Substitutions in a minibinder against a Paenibacillus response regulator

The target was a LytR/AlgR family response regulator transcription factor from Paenibacillus, possibly a single domain of it.

Target sequence: MLKIYLLDCDEDHMRRMKDIFGHMPETQVVGCSSNPKIALNEVEALKPDAVFLDIELEGISGLDMSDIIRAKCAAEIVFVTASRHYALHAFEKQAVDYILKPLTADRLLRTIGLLDKRSSLPESRLL

Starting binder sequence: MSPEKYYEIRRRLGKKVKEYKKELEKGEKNSELLKSIMEDLIQLVEYFSDEEKEYFVEEFKKLR

Predicted starting complex, target first:
Amino acid sequence: MLKIYLLDCDEDHMRRMKDIFGHMPETQVVGCSSNPKIALNEVEALKPDAVFLDIELEGISGLDMSDIIRAKCAAEIVFVTASRHYALHAFEKQAVDYILKPLTADRLLRTIGLLDKRSSLPESRLL
Amino acid sequence: MSPEKYYEIRRRLGKKVKEYKKELEKGEKNSELLKSIMEDLIQLVEYFSDEEKEYFVEEFKKLR
């Protein structure tokens, strides 16, 4: 069971994400917010396995927010954003995935597969 | 390509991109590191949809 936290200022897309995750028994959305300050407090308390966050947040970039989240907990980062201009930054931030909005069930399955393997695999590399 | 291999290449690529950008900030253009970055990207591209290939390639051209 993957514990998921959602951070997105777009109310319509937040509803879309909750609906898609709600049909995926491998996942549980443990919290969500449109406010980065609230999200940080909740992520620290809830200790999700992954945070799905938009890069274009109010008051702070999701890129910078991912650094703050990682400093405080072990959650994996997945970017879900309308902008295609941050793909390089997503690699640099060691995000598990970078998803262009709108999120779809098929696209999410690929990301869940990556999250599951990362959390269940040894840290060691190929020989 | 297995998910384990994809994750390893993606992690490796991210470290190289971070290093390359730091060298650019110092005024150094490390062509060997850039070549290594592009080799890793080529391996990942086979995992991408055609739509993803388009915007990842567009973004990586900015490193040149």
């Amino acid at each position: 069971m993957l514990k998921i936290y959602l951070l997105d200022c777009d109310e319509d897309h937040m509803r879309r994400m909750k609906d898609i995750f709600g049909h995926m028994p491998e996942t549980q959305v443990v919290g969500c917010s449109s406010n980065p300050k609230i999200a940080l407090n909740e992520v620290e308390a809830l200790k999700p396995d992954a945070v799905f966050l938009d890069i274009e947040l109010e008051g702070i970039s999701g890129l910078d927010m991912s650094d703050i989240i990682r400093a405080k907990c072990a959650a994996e980062i997945v970017f879900v954003t309308a902008s295609r201009h941050y793909a390089l930054h997503a690699f640099e931030k060691q995000a598990v995935d970078y998803i262009l909005k709108p999120l779809t069930a098929d696209r999410l399955l690929r990301t869940i597969g990556l999250l599951d393997k990362r959390s269940s695999l040894p840290e060691s590399r190929l020989l | 390509m297995s998910p384990e291999k994809y994750y390893e290449i993606r992690r490796r690529l991210g470290k190289k991109v971070k290093e390359y950008k730091k060298e650019l900030e110092k005024g150094e253009k490390n062509s060997e590191l850039l070549k290594s970055i592009m080799e890793d990207l080529i391996q990942l591209v086979e995992y991408f949809s055609d739509e993803e290939k388009e915007y990842f390639v567009e973004e990586f051209k900015k490193l040149r």

All structures, and all verdicts on whether binding rose, fell or held steady, were computed rather than measured.

The first variant, E52D, was less likely to bind than the starting design, by the model. E52, in the binder's third helix, had formed salt bridges with target R107 and R110. Aspartate kept the charge on a side chain one carbon shorter, yet the complex could no longer be placed reliably, which suggested that reach mattered as well as charge. The starting design remained the incumbent, the best so far.

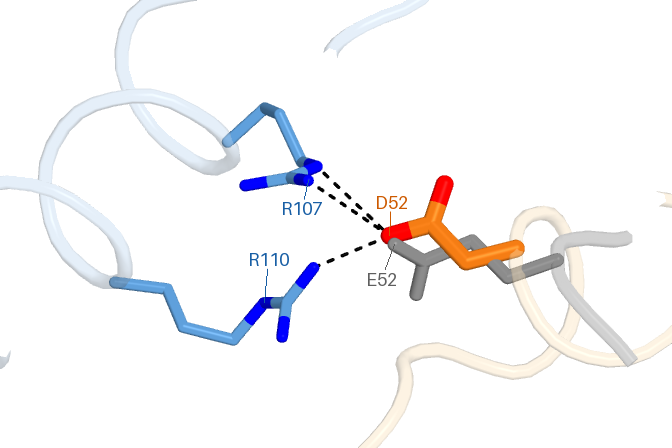
E52D beside target R107 and R110, with the old side chain in gray, the new one in orange and target residues in blue. Dashes in these pictures mark polar contacts in a single prediction; only those that persist from model to model count as bonds in the text.

E4P+F56L+F60L was expected to help and became the incumbent. In the third helix, both phenylalanines had rested against target F91. L56 kept only the contact with target A87, and L60 just grazed target L88. In the first helix, P4 lost the faint contacts of E4 with target K117 and L121. Elsewhere, binder L41 met target F91, binder Y6 hydrogen-bonded to the backbone of target V96, and binder K21 to target H89, while binder E59 left target A87. Smaller side chains may have let the helices settle differently, but no single substitution could be credited.

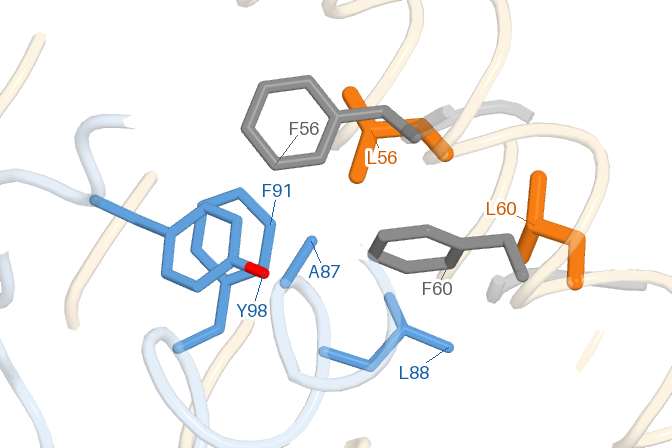
F56L and F60L with target A87, L88, F91 and Y98.

With K21R+E54Q+L56I, the model again found the binder more likely to bind, and all three were carried forward. R21, in the first helix, preserved the lysine's salt bridge to target E92 and hydrogen bond to target H89, and now lay against H89 instead of E92. Arginine's flat guanidinium group is well suited to a histidine ring and may have contributed. Q54 gave up a salt bridge to target R84, and I56 only brushed target A87 and L88.

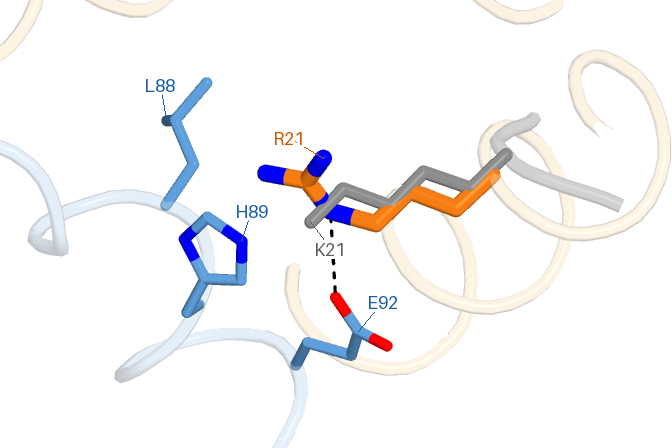
K21R with target L88, H89 and E92.

R10E+V17F+L41F was expected to hurt badly and was discarded. Binder R10 had lain against target F91 and hydrogen-bonded to the backbone of target A95 and V96, a job for which glutamate lacks the donors. Binder V17 had contacted target L88 and E92, and L41, in the second helix, target F91, so phenylalanines there may have caused crowding. No dependable pose emerged to separate these possibilities.

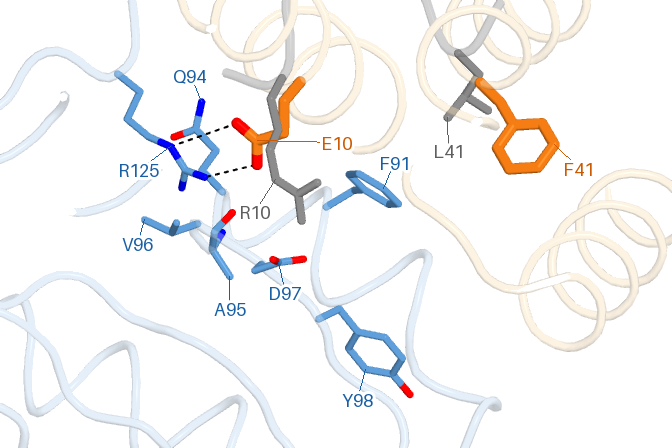
R10E and L41F near target F91, A95 and V96.

The model rated G14R+E51D+L63F far less likely to bind than the incumbent. Binder G14 had sat just within reach of target F91, E92 and Q94, where there may have been little room for arginine. Binder E51 had scarcely met target L100, while L63 had nestled against target L88. The variant's position on the target was uncertain, so crowding remained a guess.

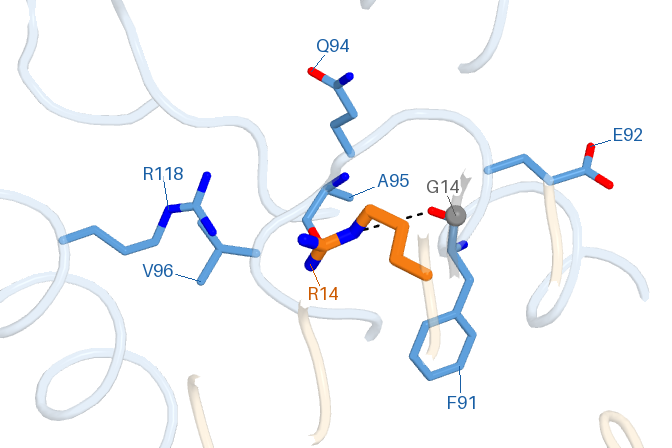
G14R near target F91, E92 and Q94.

E52D, tried again on the newer incumbent, was expected to hurt. This time D52 retained the salt bridges to target R107 and R110, so the list of contacts did not explain the loss. The shorter side chain may have made them with poorer geometry. Glutamate, preferred in both backgrounds, stayed.

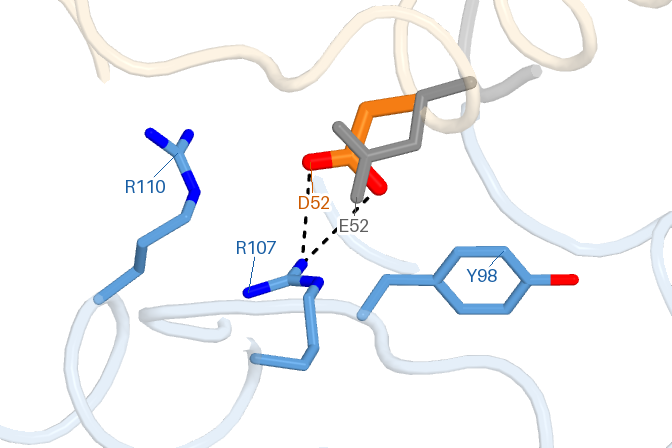
E52D with target Y98, R107 and R110.

P3M+L60D left the binder much less likely to bind, by the model, and was dropped. Binder P3 had rested on target K117, and L60 in the incumbent lay against target L88. Putting a carboxylate beside that leucine was a plausible cost, because charged groups give up water reluctantly. Without a reliable pose, however, a role for the methionine could not be excluded.

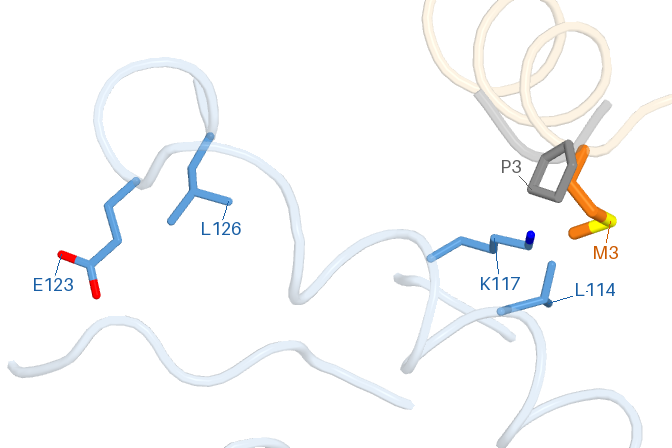
P3M near target L114 and K117.

Y7F+R11S was expected to help, and it replaced the incumbent. Both positions lay in the first helix. Y7 had contacted target R118, whereas F7 spread across target L114, K117 and R118. Without its hydroxyl, the ring probably sat more easily among the leucine and the carbon stems of the two basic residues. S11 kept the backbone hydrogen bond to target Q94 and added another through its side chain. Either substitution, or both, could have supplied the gain.

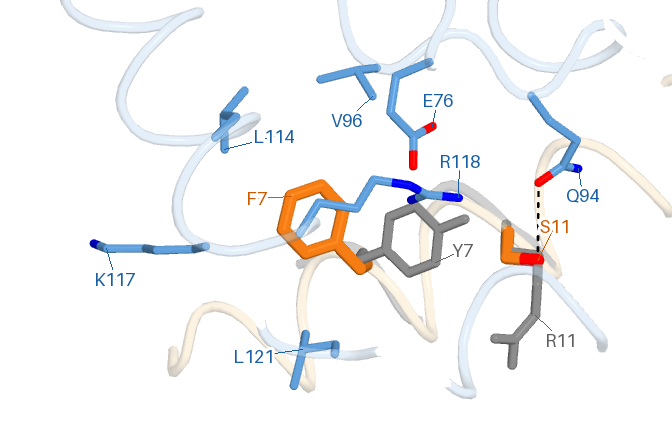
Y7F and R11S with target Q94, L114, K117 and R118.

For E58Q+L60M, the model saw essentially no change in the likelihood of binding, and the incumbent stood. Q58, in the third helix, lost the glutamate's salt bridge to target R84, while M60 lay against target L88 as leucine had. Unless the two effects cancelled, that salt bridge was dispensable and the two nonpolar side chains were interchangeable.

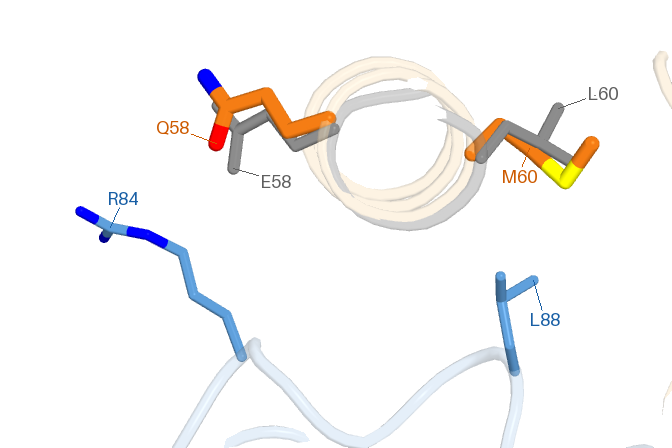
L60M and E58Q with target R84 and L88.

The lone substitution F48L was expected to hurt severely. F48, in the loop between the binder's second and third helices, had packed against target F91, but leucine made only glancing contact with target F91 and R110. Binder Y55 also lost target A87. New hydrogen bonds, from the backbone of binder Y47 to target R110 and from binder E59 to the backbone of target A87, did not compensate. The aromatic ring seemed necessary to fill the space beside F91, and it was kept.

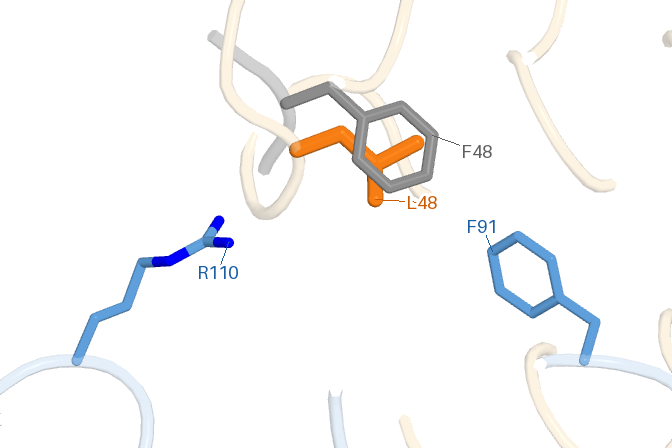
F48L with target F91 and R110.

L41K+Y55I+K62N was far less likely to bind, by the model, and gave no trustworthy pose. Binder Y55 had reached across target R84, A87, Y98 and L100, a span isoleucine would struggle to cover. L41K put a charge where leucine had met target F91, and K62N shortened the side chain that had hydrogen-bonded to target H85. Any of these could have mattered, and none was retained.

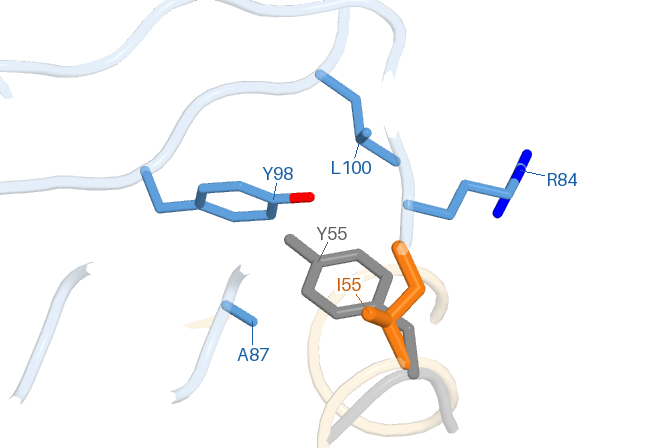
Y55I with target R84, A87, Y98 and L100.

E59T alone was expected to do considerable harm. E59, in the third helix, had hydrogen-bonded to target H85 and lain against both H85 and L88. Threonine kept only the L88 contact. It was probably too short to reach the histidine, and its branched side chain is also less favorable in a helix. The incumbent kept its glutamate.

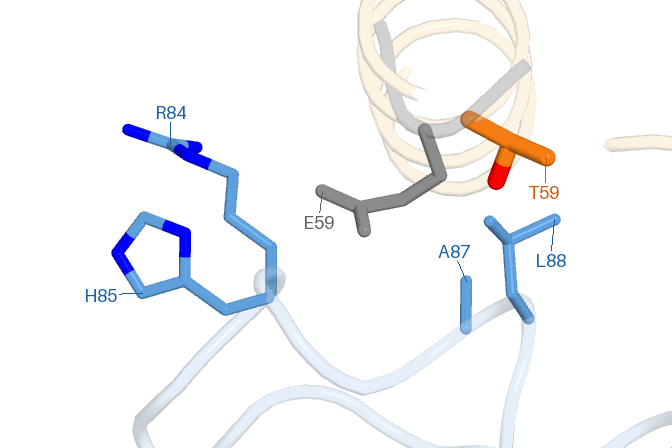
E59T with target H85, A87 and L88.

K18E+E52Q+E58N made the binder much less likely to bind in the model's estimate. Q52 traded the salt bridges with target R107 and R110 for a hydrogen bond to target D97. Binder K18 had lain against target E92, but E18, now of like charge, hardly reached it. N58 lost target R84, and the backbone of binder Y47 gained a hydrogen bond to target R110. Since losing the R84 bridge had been tolerated earlier, positions 52 and 18 were the likelier causes. The variant was set aside.

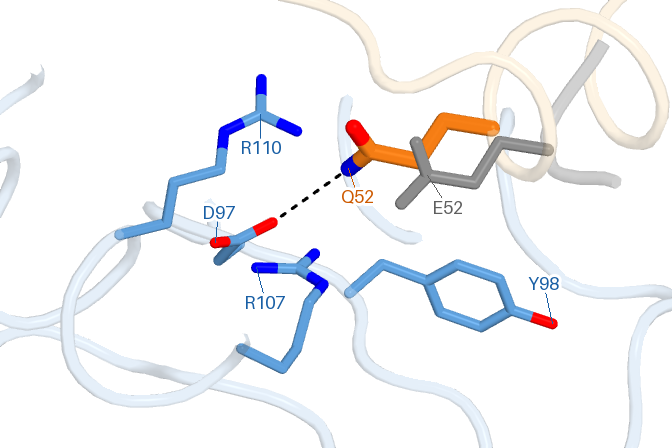
E52Q with target D97, R107 and R110.

L13A+S49D+Q54D was expected neither to help nor to hurt, so the incumbent was unchanged. Alanine at binder position 13 largely withdrew from target F91, but binder L44 now met that ring and may have compensated. D49 and D54 stayed at the fringes of target R110 and R84, forming no salt bridges despite their charge. Binder E51 also came against target L100, and the backbone of binder Y47 hydrogen-bonded to target R110.

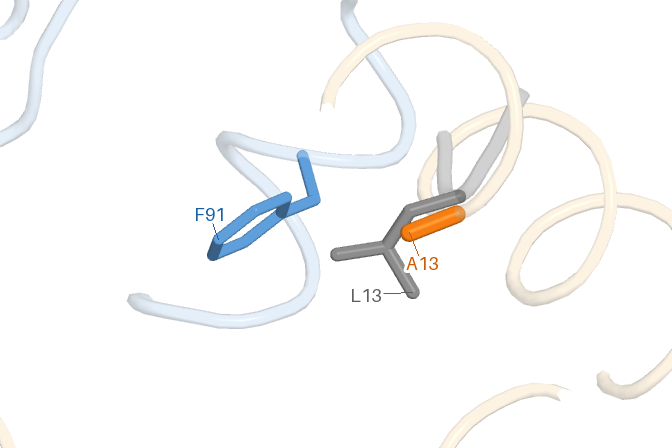
L13A with target F91.

By the model, P4R+Y55N+L63P was far less likely to bind, and its placement was unresolved. Binder P4 had by then been resting on target L121. Asparagine offered little of the surface that Y55 had presented to target R84, A87, Y98 and L100. Proline could have disturbed the end of the third helix, where L63 had met target L88. The loss could not be pinned on one substitution, and all were rejected.

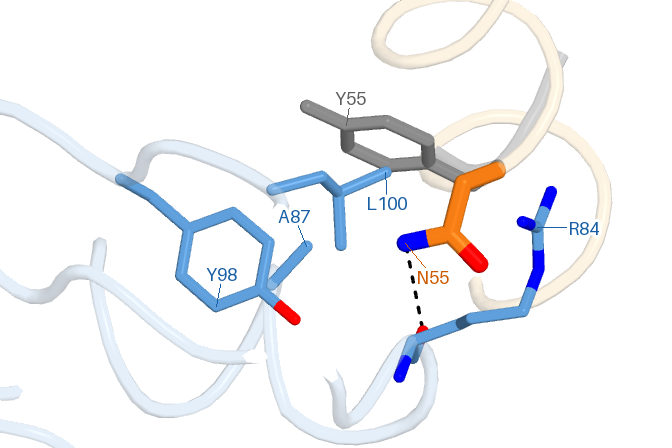
Y55N with target R84, A87, Y98 and L100.

Y6K+E52H+E58M was expected to hurt greatly and was not adopted. Lysine replaced the binder ring that had lain on target L114. Histidine and methionine removed the negative charges that had paired with target R107 and R110, and with target R84. No reliable pose was found, though the result agreed with the earlier preference for glutamate at position 52.

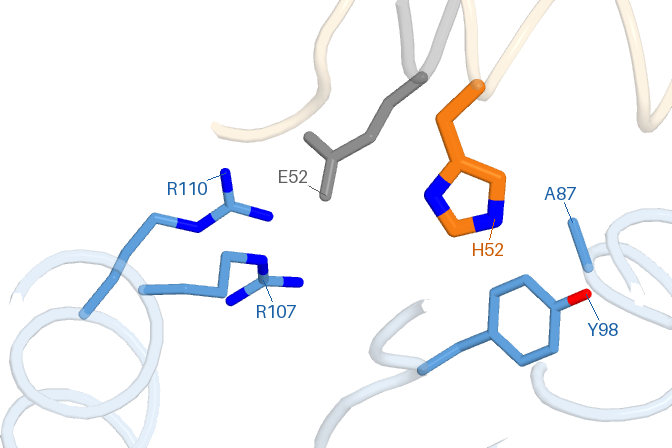
E52H with target Y98, R107 and R110, the variant laid onto the earlier design's pose.

G14E+K15G+K62L proved much less likely to bind, by the model, and could not be positioned with confidence. Glutamate at binder position 14 would have brought bulk and like charge toward target E92. Binder K15 had only skimmed target Q94, but a glycine there may have loosened the first helix. L62 could not hydrogen-bond to target H85. As with arginine, a lack of room at position 14 was possible but unproven, and the incumbent stayed.

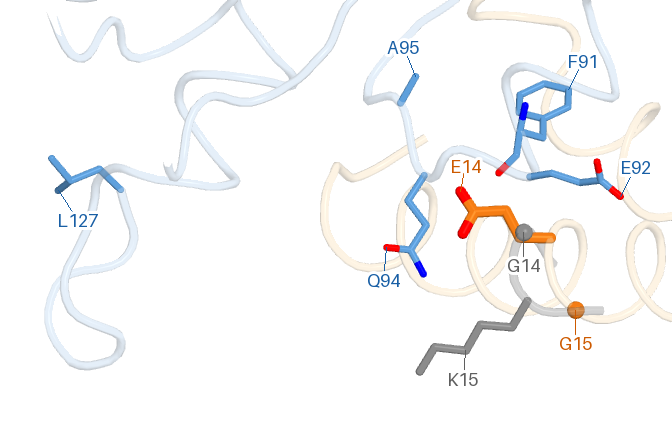
G14E and K15G near target F91, E92 and Q94.

Y47N+F48V+Y55Q was expected to hurt heavily, and it too was discarded. It removed three binder rings: Y47 had lightly touched target R110, F48 had met target F91, and Y55 had covered target R84, A87, Y98 and L100. The pose was too uncertain to read, but given the cost of F48L alone, the still smaller valine could have accounted for much of the loss.

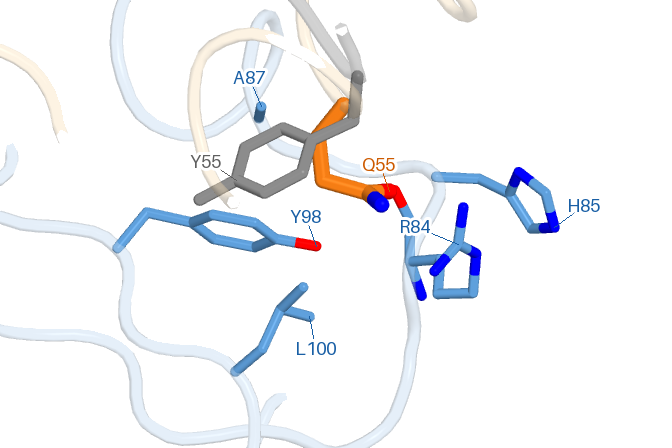
Y55Q with target R84, A87, Y98 and L100.

L60Y made the binder more likely to bind, by the model, and became the incumbent. Leucine at this third-helix position had packed against target L88, whereas tyrosine only grazed it, so the contacts did not explain the gain. An effect on the binder's own packing was one possibility.

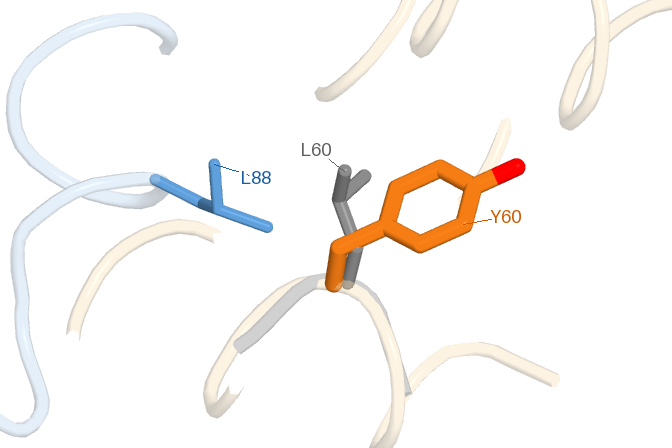
L60Y with target L88.

That variant was the overall best, carrying E4P+Y7F+R11S+K21R+E54Q+F56I+F60Y relative to the start. By the model, it was far more likely to bind than the starting design, and its interface was predicted with confidence.

Final binder sequence: MSPPKYFEIRSRLGKKVKEYRKELEKGEKNSELLKSIMEDLIQLVEYFSDEEKQYIVEEYKKLR

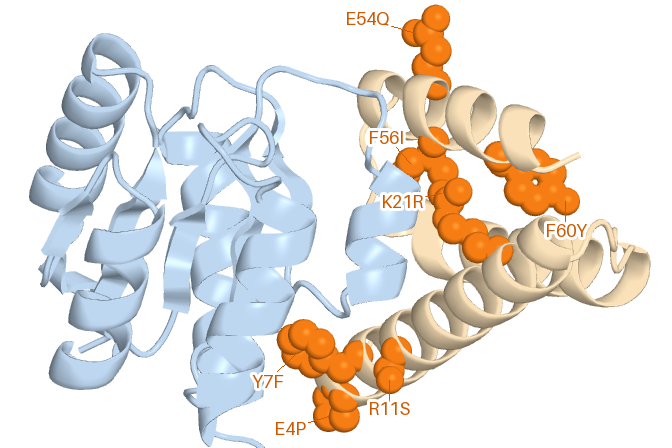
The whole final complex, with the target in pale blue, the binder in pale orange and side chains that differ from the start as orange spheres.

The predictions favored a binder that surrounded target F91 with nonpolar surface, from F48, L41, L13 and the stem of R10, while R10 also hydrogen-bonded to the backbone of target A95 and V96. Single substitutions gave the firmest guidance: phenylalanine over leucine at binder position 48, glutamate over aspartate at 52 facing target R107 and R110, glutamate over threonine at 59 facing target H85, and tyrosine over leucine at 60 near target L88.

Grouped substitutions gave weaker support for tyrosine at binder position 55 across target R84, A87, Y98 and L100, and aromatic rings at 6 and 7 against target L114. They also favored serine at 11 beside target Q94, basic residues at 18 and 21 near target E92, and lysine at 62 for target H85. Binder L13 and the salt bridges to target R84 appeared more negotiable.

The predictions argued most clearly against shrinking the side chains at binder positions 48, 52 and 59. More tentatively, they argued against removing the ring at 55, adding bulk at 14, reversing the charge at 10 or 18, and placing charged groups at 41 or 60, beside target F91 and L88.